Researcher: The target is a cupin domain-containing protein: MGATKAHVNFDAPAILRKWPSRNNQRYANGTGPYLLVDGTLDGCILEFMAKPASMRHLYEIHTSPQPPLVSAVVSGEVVVELARLREFL

The starting minibinder is: QNISLRDLAKFRKKYPEFFEEGEREAKKGSKKAFSKIRKQRKKVRSSKEKQLLELLKSFFKRAIERQ

Structure prediction before any mutation:
Amino acid sequence: MGATKAHVNFDAPAILRKWPSRNNQRYANGTGPYLLVDGTLDGCILEFMAKPASMRHLYEIHTSPQPPLVSAVVSGEVVVELARLREFL
Amino acid sequence: QNISLRDLAKFRKKYPEFFEEGEREAKKGSKKAFSKIRKQRKKVRSSKEKQLLELLKSFFKRAIERQ
Repeated sequence: MGATKAHVNFDAPAILRKWPSRNNQRYANGTGPYLLVDGTLDGCILEFMAKPASMRHLYEIHTSPQPPLVSAVVSGEVVVELARLREFL
Repeated sequence: QNISLRDLAKFRKKYPEFFEEGEREAKKGSKKAFSKIRKQRKKVRSSKEKQLLELLKSFFKRAIERQ
């Protein structure tokens, strides 16, 4: 029916980065975010979802875009939604 | 018109009734995945939300076809 298929390659290369924090807020004092995981989109999503929900705003996933659903930077509730829909994509 | 995961996340928050049972049943290969959608689709009024609903239905259909 639709011309676009919502396919996502979860084996695509991806990295998970974390921002340093102060009082549970990103602390961008020039050091910037740092690498936690260098692997696949699937591996990065699993690690992201293992973090306490209250801390997830400190993390972001970087990968090659996969239009229309996956952008180059994925974070916050978008990662949660991607994780929830993983078995359907 | 582009549909994003952020749009889907917002749609889930607004209409959780379409997602929880639907996802669970679709993973099992059950067409019950569509029951809440079929019964309550008149709640969805905007063109964008109708597109999101059709996308969600396609996810469930694909999952059911995979078994």

Modeller: All structures and binding outcomes here are computed predictions, not assay measurements.

Researcher: What does L5I/E23D do to the binder?

Modeller: It brings a large predicted loss. In the starting binder, Leu5 rests against target Leu69, Val78 and Leu82, and Glu23 against target Phe88. Isoleucine branches nearer the backbone and aspartate is shorter, but the variant cannot be placed reliably, so their effects are unclear.

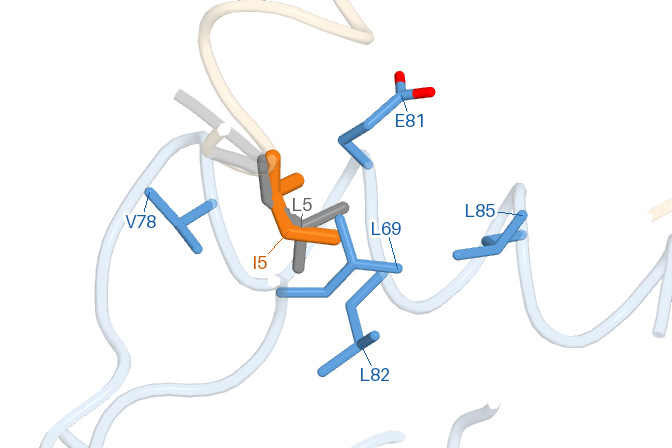
L5I, with the old side chain gray, the new one orange, and target residues including Leu69, Val78 and Leu82 blue. Each close-up shows one of several predicted models, with close polar atoms joined by dashes; only those that persist from model to model count as bonds in the text.

Researcher: And R12S/F59R?

Modeller: The modelled interface deteriorates sharply, leaving no dependable binding arrangement. Serine cannot reproduce binder Arg12's salt bridge to target Glu81. Binder Phe59 meets target Ala6, Leu85 and Leu89, a nonpolar patch that probably suits charged arginine poorly.

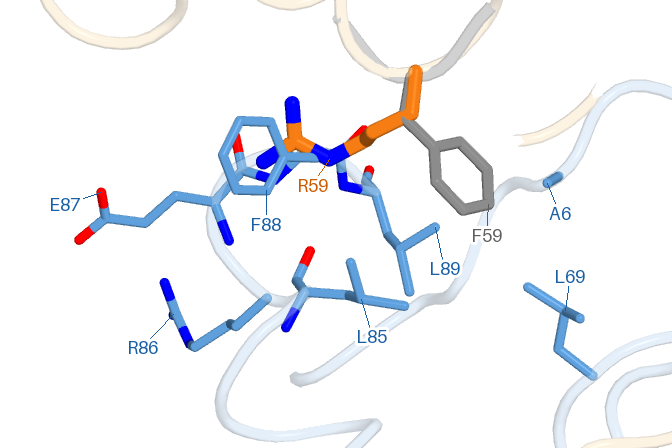
F59R, overlaid on the earlier design's pose, near target Ala6, Leu85 and Leu89.

Researcher: How does F19K/R62T fare?

Modeller: It comes out far behind in the prediction, with its placement uncertain. Binder Phe19 only grazes target Glu81, so lysine might instead disturb the binder's own fold. Binder Arg62 hydrogen-bonds to the backbone of target Ala6 and Leu89, which threonine may not reach.

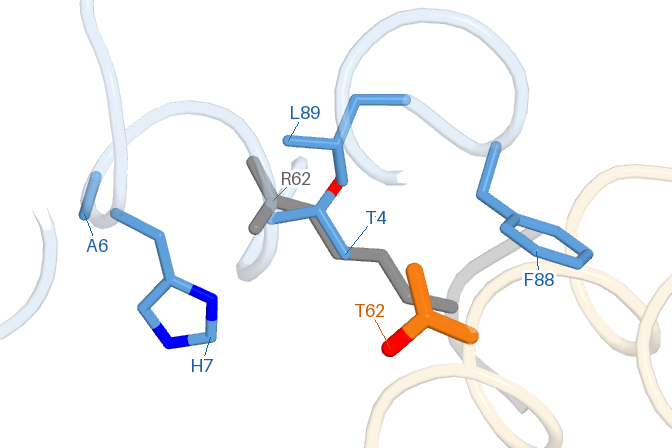
R62T beside target Ala6, His7 and Leu89.

Researcher: What about R12K/F59V?

Modeller: This variant underperforms badly in silico and has no trustworthy docking position. Lysine keeps the charge that pairs with target Glu81, though in a different shape, while valine offers less surface to target Leu85 and Leu89. Either could matter.

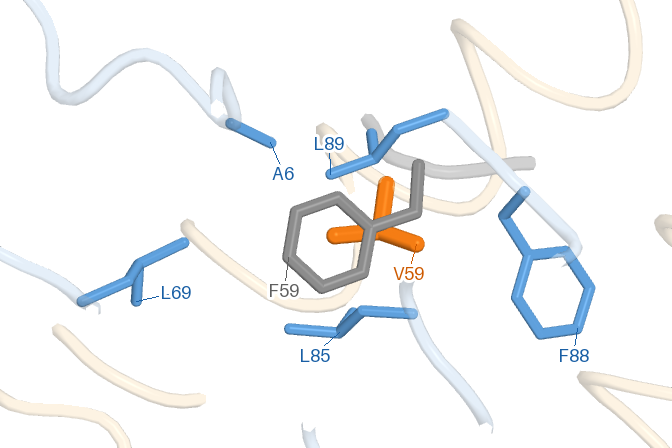
F59V beside target Ala6, Leu85 and Leu89.

Researcher: And F59R/R66E?

Modeller: The modelled interaction gets much weaker, and the new contacts cannot be read. Besides replacing the ring at 59, the variant removes binder Arg66, which donates hydrogen bonds to the backbone of target Glu87 and Leu89. A charged glutamate side chain cannot do that.

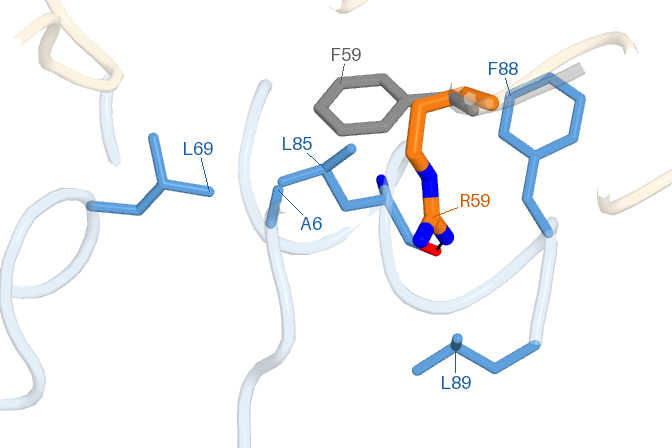
F59R among target Leu85, Phe88 and Leu89.

Researcher: What happens with R6P/A63I?

Modeller: A large predicted loss leaves the starting design as the incumbent. Binder Arg6 pairs with target Glu77, and binder Ala63 lies against target Phe88. Proline may distort the first helix and isoleucine may crowd Phe88, but there is no reliable complex to confirm either.

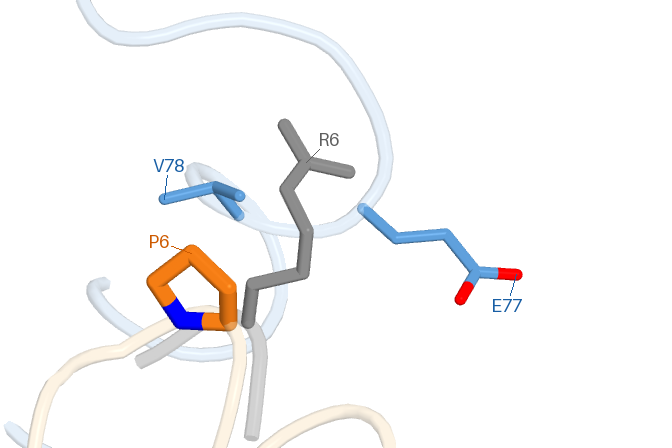
R6P beside target Glu77 and Val78.

Researcher: How about A9V/F60W?

Modeller: The modelled interface improves, making this the incumbent. Binder Val9 touches target Glu77 and Glu81 as alanine does, and binder Trp60 keeps the contact with target Phe88. The larger side chains may fill space better, although the contacts do not explain the gain, and binder Arg6 even loses its salt bridge to target Glu77.

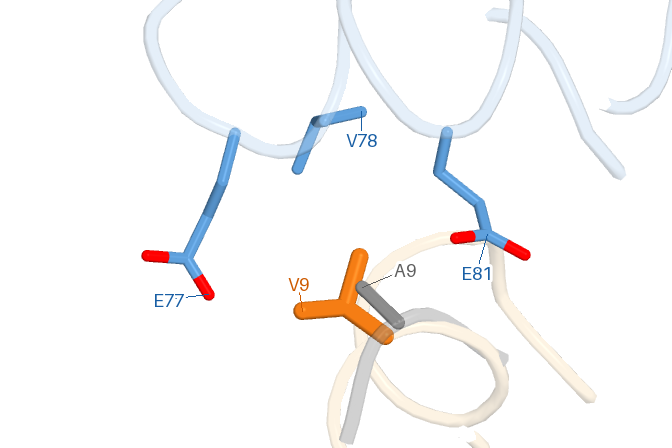
A9V facing target Glu77, Val78 and Glu81.

Researcher: What does K27L/F59Y do on that background?

Modeller: It outperforms the incumbent in silico, and both changes carry forward. Binder Leu27 trades lysine's salt bridge with target Glu87 for close contact, still touching target Phe88. Binder Tyr59 keeps a ring against target Leu85 and Leu89, exchanges Leu69 for Phe88, and hydrogen-bonds to the backbone of target Ala6. Tyrosine plausibly suits a nonpolar patch edged by exposed backbone, though its contribution is not isolated.

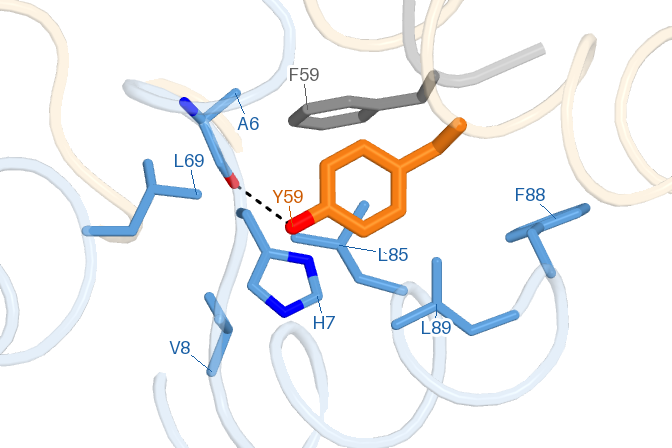
F59Y near target Ala6, Leu85, Phe88 and Leu89.

Researcher: And V9A/R62E?

Modeller: The predicted loss is large. Binder Glu62 forms a salt bridge with target Lys5 but gives up arginine's hydrogen bonds to target His7 and the Ala3 backbone. Target Glu77 loses both its contact with binder position 9 and its salt bridge with binder Lys13. The new charge pair apparently cannot compensate.

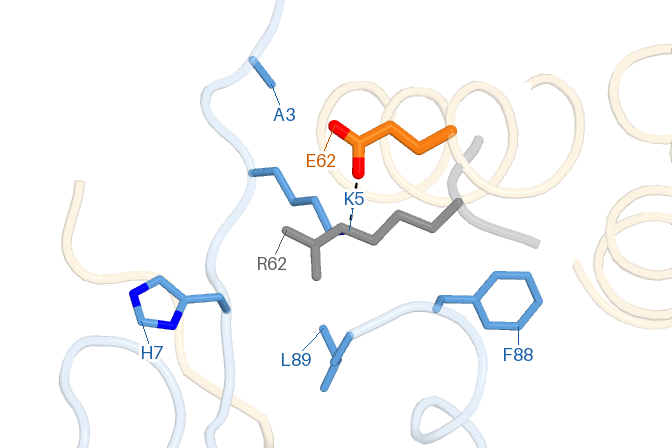
R62E near target Ala3, Lys5 and His7.

Researcher: What comes of L5I/K28R?

Modeller: It comes out ahead in the prediction and becomes the incumbent. Binder Ile5 retains leucine's partners, adds target Val8 and Glu81, and forms a hydrogen bond between its backbone and that of target Leu69. Binder position 28 has no lasting target contact before or after, so Ile5 is the likelier contributor, without proof. Its earlier loss alongside E23D suggests that context matters.

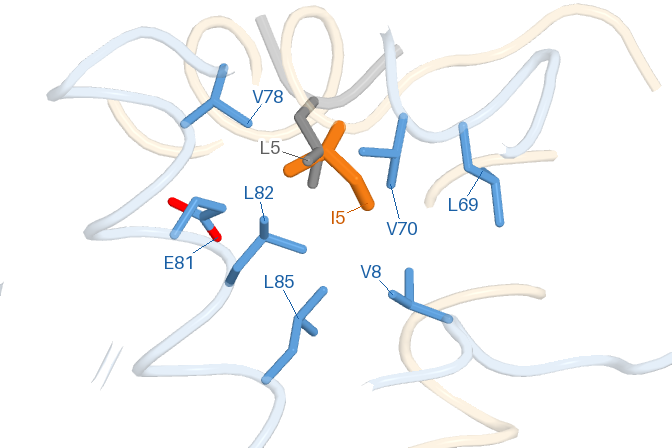
L5I among target Val8, Leu69, Val78 and Leu82.

Researcher: What about the reversion V9A/W60F?

Modeller: The prediction is essentially level, and the incumbent stays. Binder Ala9 loses target Val78, while binder Phe60 still meets target Phe88. The extra bulk, helpful earlier as a pair, seems dispensable here.

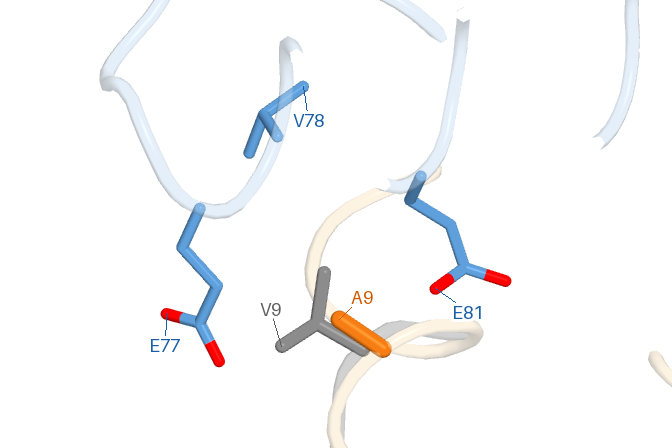
V9A beside target Glu77, Val78 and Glu81.

Researcher: And L56V/Y59R?

Modeller: The modelled interaction gets far weaker. Binder Leu56 only brushes target Leu85, and valine makes no stable contact. Binder Arg59 keeps just target Phe88, losing tyrosine's contacts with His7, Leu85 and Leu89 and its hydrogen bond, which in the incumbent goes to the target Val8 backbone. Binder Ile5 also loses its backbone bond, suggesting that the two anchors support each other.

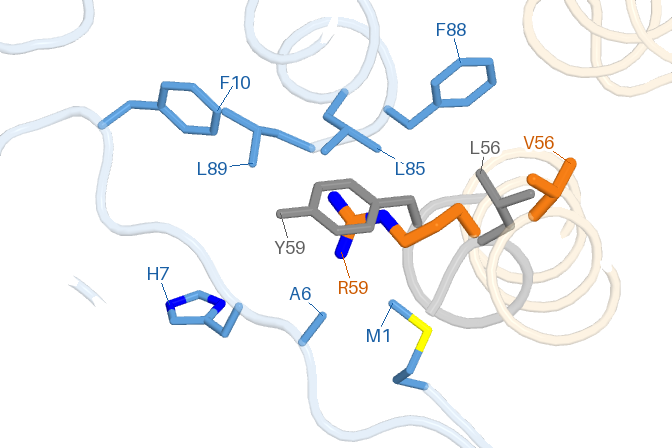
Y59R and L56V near target His7, Leu85, Phe88 and Leu89.

Researcher: How does I5L/Y59F compare?

Modeller: It underperforms in silico. Both binder residues keep their main nonpolar partners, but the hydrogen bonds to the target backbone at Leu69 and Val8 disappear, along with contact to target His7. Covering the nonpolar surface thus appears to be only part of what the Ile5 and Tyr59 pair provides.

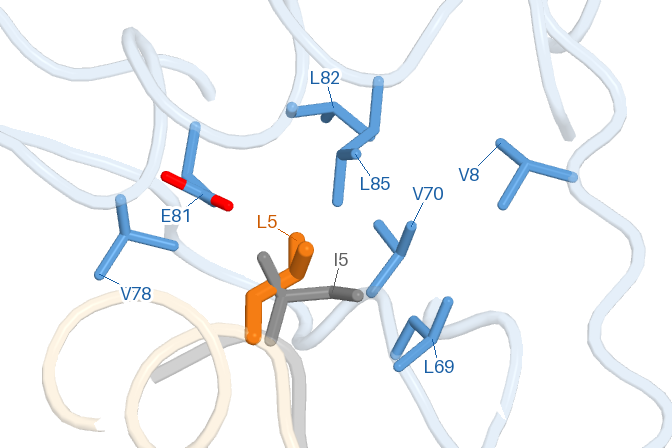
I5L among target Val8, Leu69, Val78 and Leu82.

Researcher: What does R6P/Y59Q give?

Modeller: A steep predicted loss. Binder Pro6 still touches target Val78, but loses the salt bridge to target Glu77 and may strain the helix. Binder Gln59 hydrogen-bonds to the target Ala6 backbone yet makes none of the ring's contacts, so a polar group alone is probably insufficient.

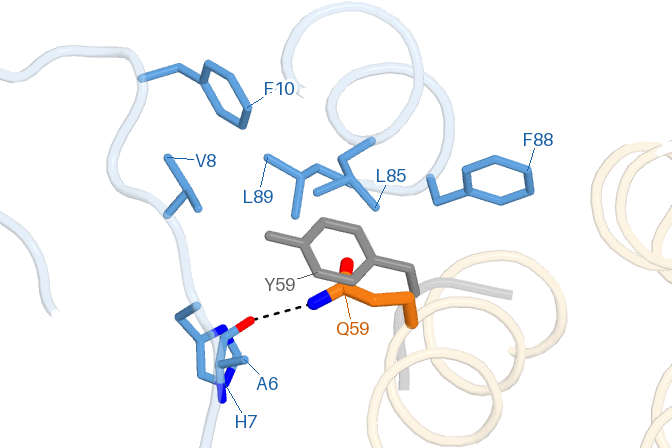
Y59Q near target Ala6, Val8, Leu85 and Phe88.

Researcher: And L8M/E23P?

Modeller: The modelled interface deteriorates severely, with no credible placement. In the incumbent, Leu8 sits against target Glu81 and Leu85, and Glu23 against target Phe88. Proline could disrupt the binder's second helix, but its effect cannot be separated from methionine's.

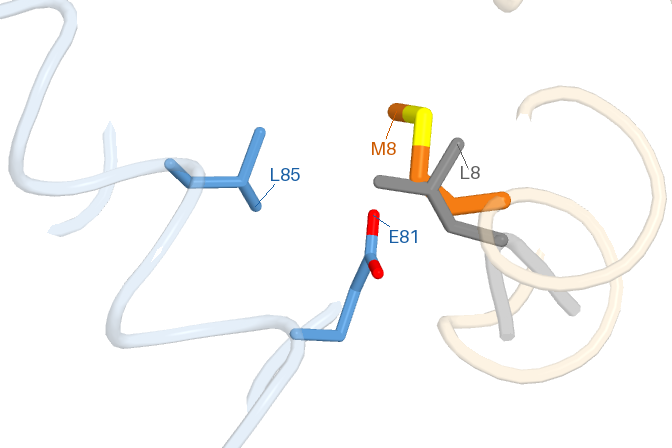
L8M beside target Glu81 and Leu85.

Researcher: How about V9H/R12N?

Modeller: It falls far behind in the prediction. Both new binder side chains hydrogen-bond to target Glu81, but the salt bridge to that residue goes, as does valine's contact with target Val78. Binder Ile5 loses its backbone bond too, perhaps because the first helix sits differently.

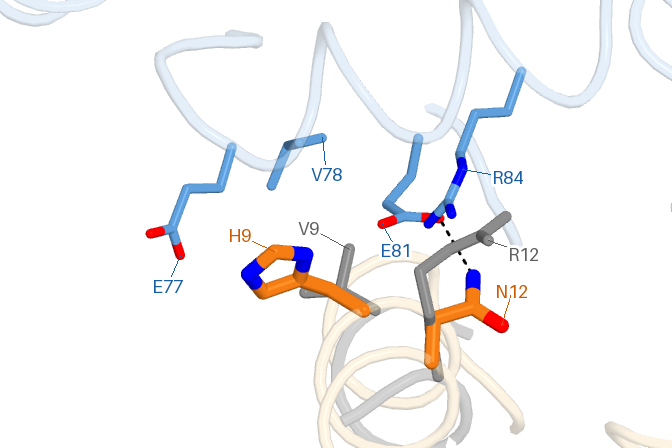
V9H and R12N facing target Glu77, Val78, Glu81 and Arg84.

Researcher: What happens with R62W/R66A?

Modeller: Predicted binding barely moves, so the incumbent remains. Binder Trp62 keeps target Leu89 and adds His7, while binder Ala66 loses the hydrogen bonds to the backbone of target Glu87, Phe88 and Leu89. Either those bonds contribute little or tryptophan offsets their loss.

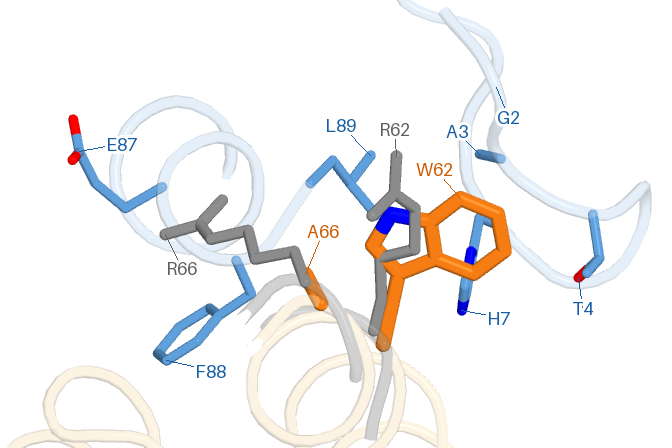
R62W and R66A near target His7, Glu87, Phe88 and Leu89.

Researcher: And R6E/E23D?

Modeller: It roughly ties in silico and is not kept. Binder Glu6 loses the salt bridge to target Glu77 but stays against Val78, and binder Asp23 still reaches target Phe88. That salt bridge looks optional, so its removal probably does not explain the losses with R6P.

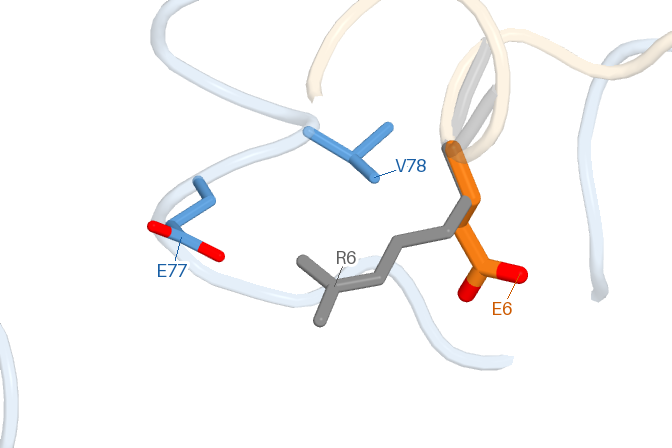
R6E beside target Glu77 and Val78.

Researcher: Which design is best overall?

Modeller: The incumbent, carrying L5I/A9V/K27L/K28R/F59Y/F60W, comes out far ahead of the start in the prediction, with a confidently modelled interface: QNISIRDLVKFRKKYPEFFEEGEREALRGSKKAFSKIRKQRKKVRSSKEKQLLELLKSYWKRAIERQ

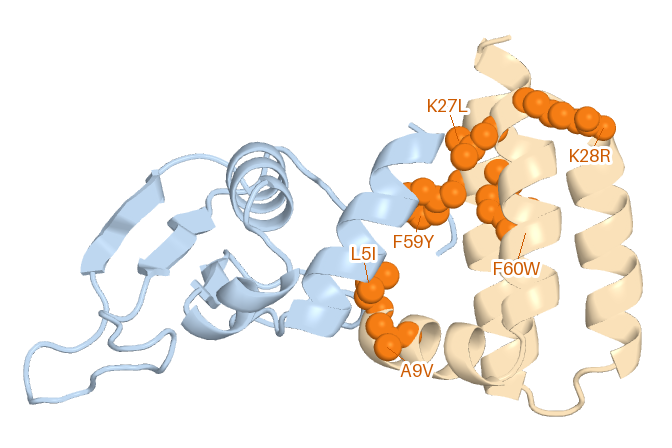
The final complex, with the target pale blue, the binder pale orange, and side chains that differ from the start as orange spheres.

Researcher: What does this target want from a binder?

Modeller: The predictions favor nonpolar anchors that also hydrogen-bond to the target backbone. Binder Ile5 fits against target Val8, Leu69, Val78 and Leu82, while binder Tyr59 covers target His7, Leu85, Phe88 and Leu89 and bonds to Val8.

Around target Phe88, the favored binder has Leu27, either tryptophan or phenylalanine at 60, and a small Ala63. Facing target Glu77 and Glu81, it has Leu8, a small nonpolar residue at 9, and positive Arg12 and Lys13. The binder's arginines at 6, 62 and 66 appear replaceable in some combinations, though variants with Thr62, Glu62 or Glu66 fare poorly.

The predictions argue against removing the ring at binder position 59, replacing Arg12, or putting proline into the contacting helices. Because every change comes paired with another, these preferences for single positions remain inferences.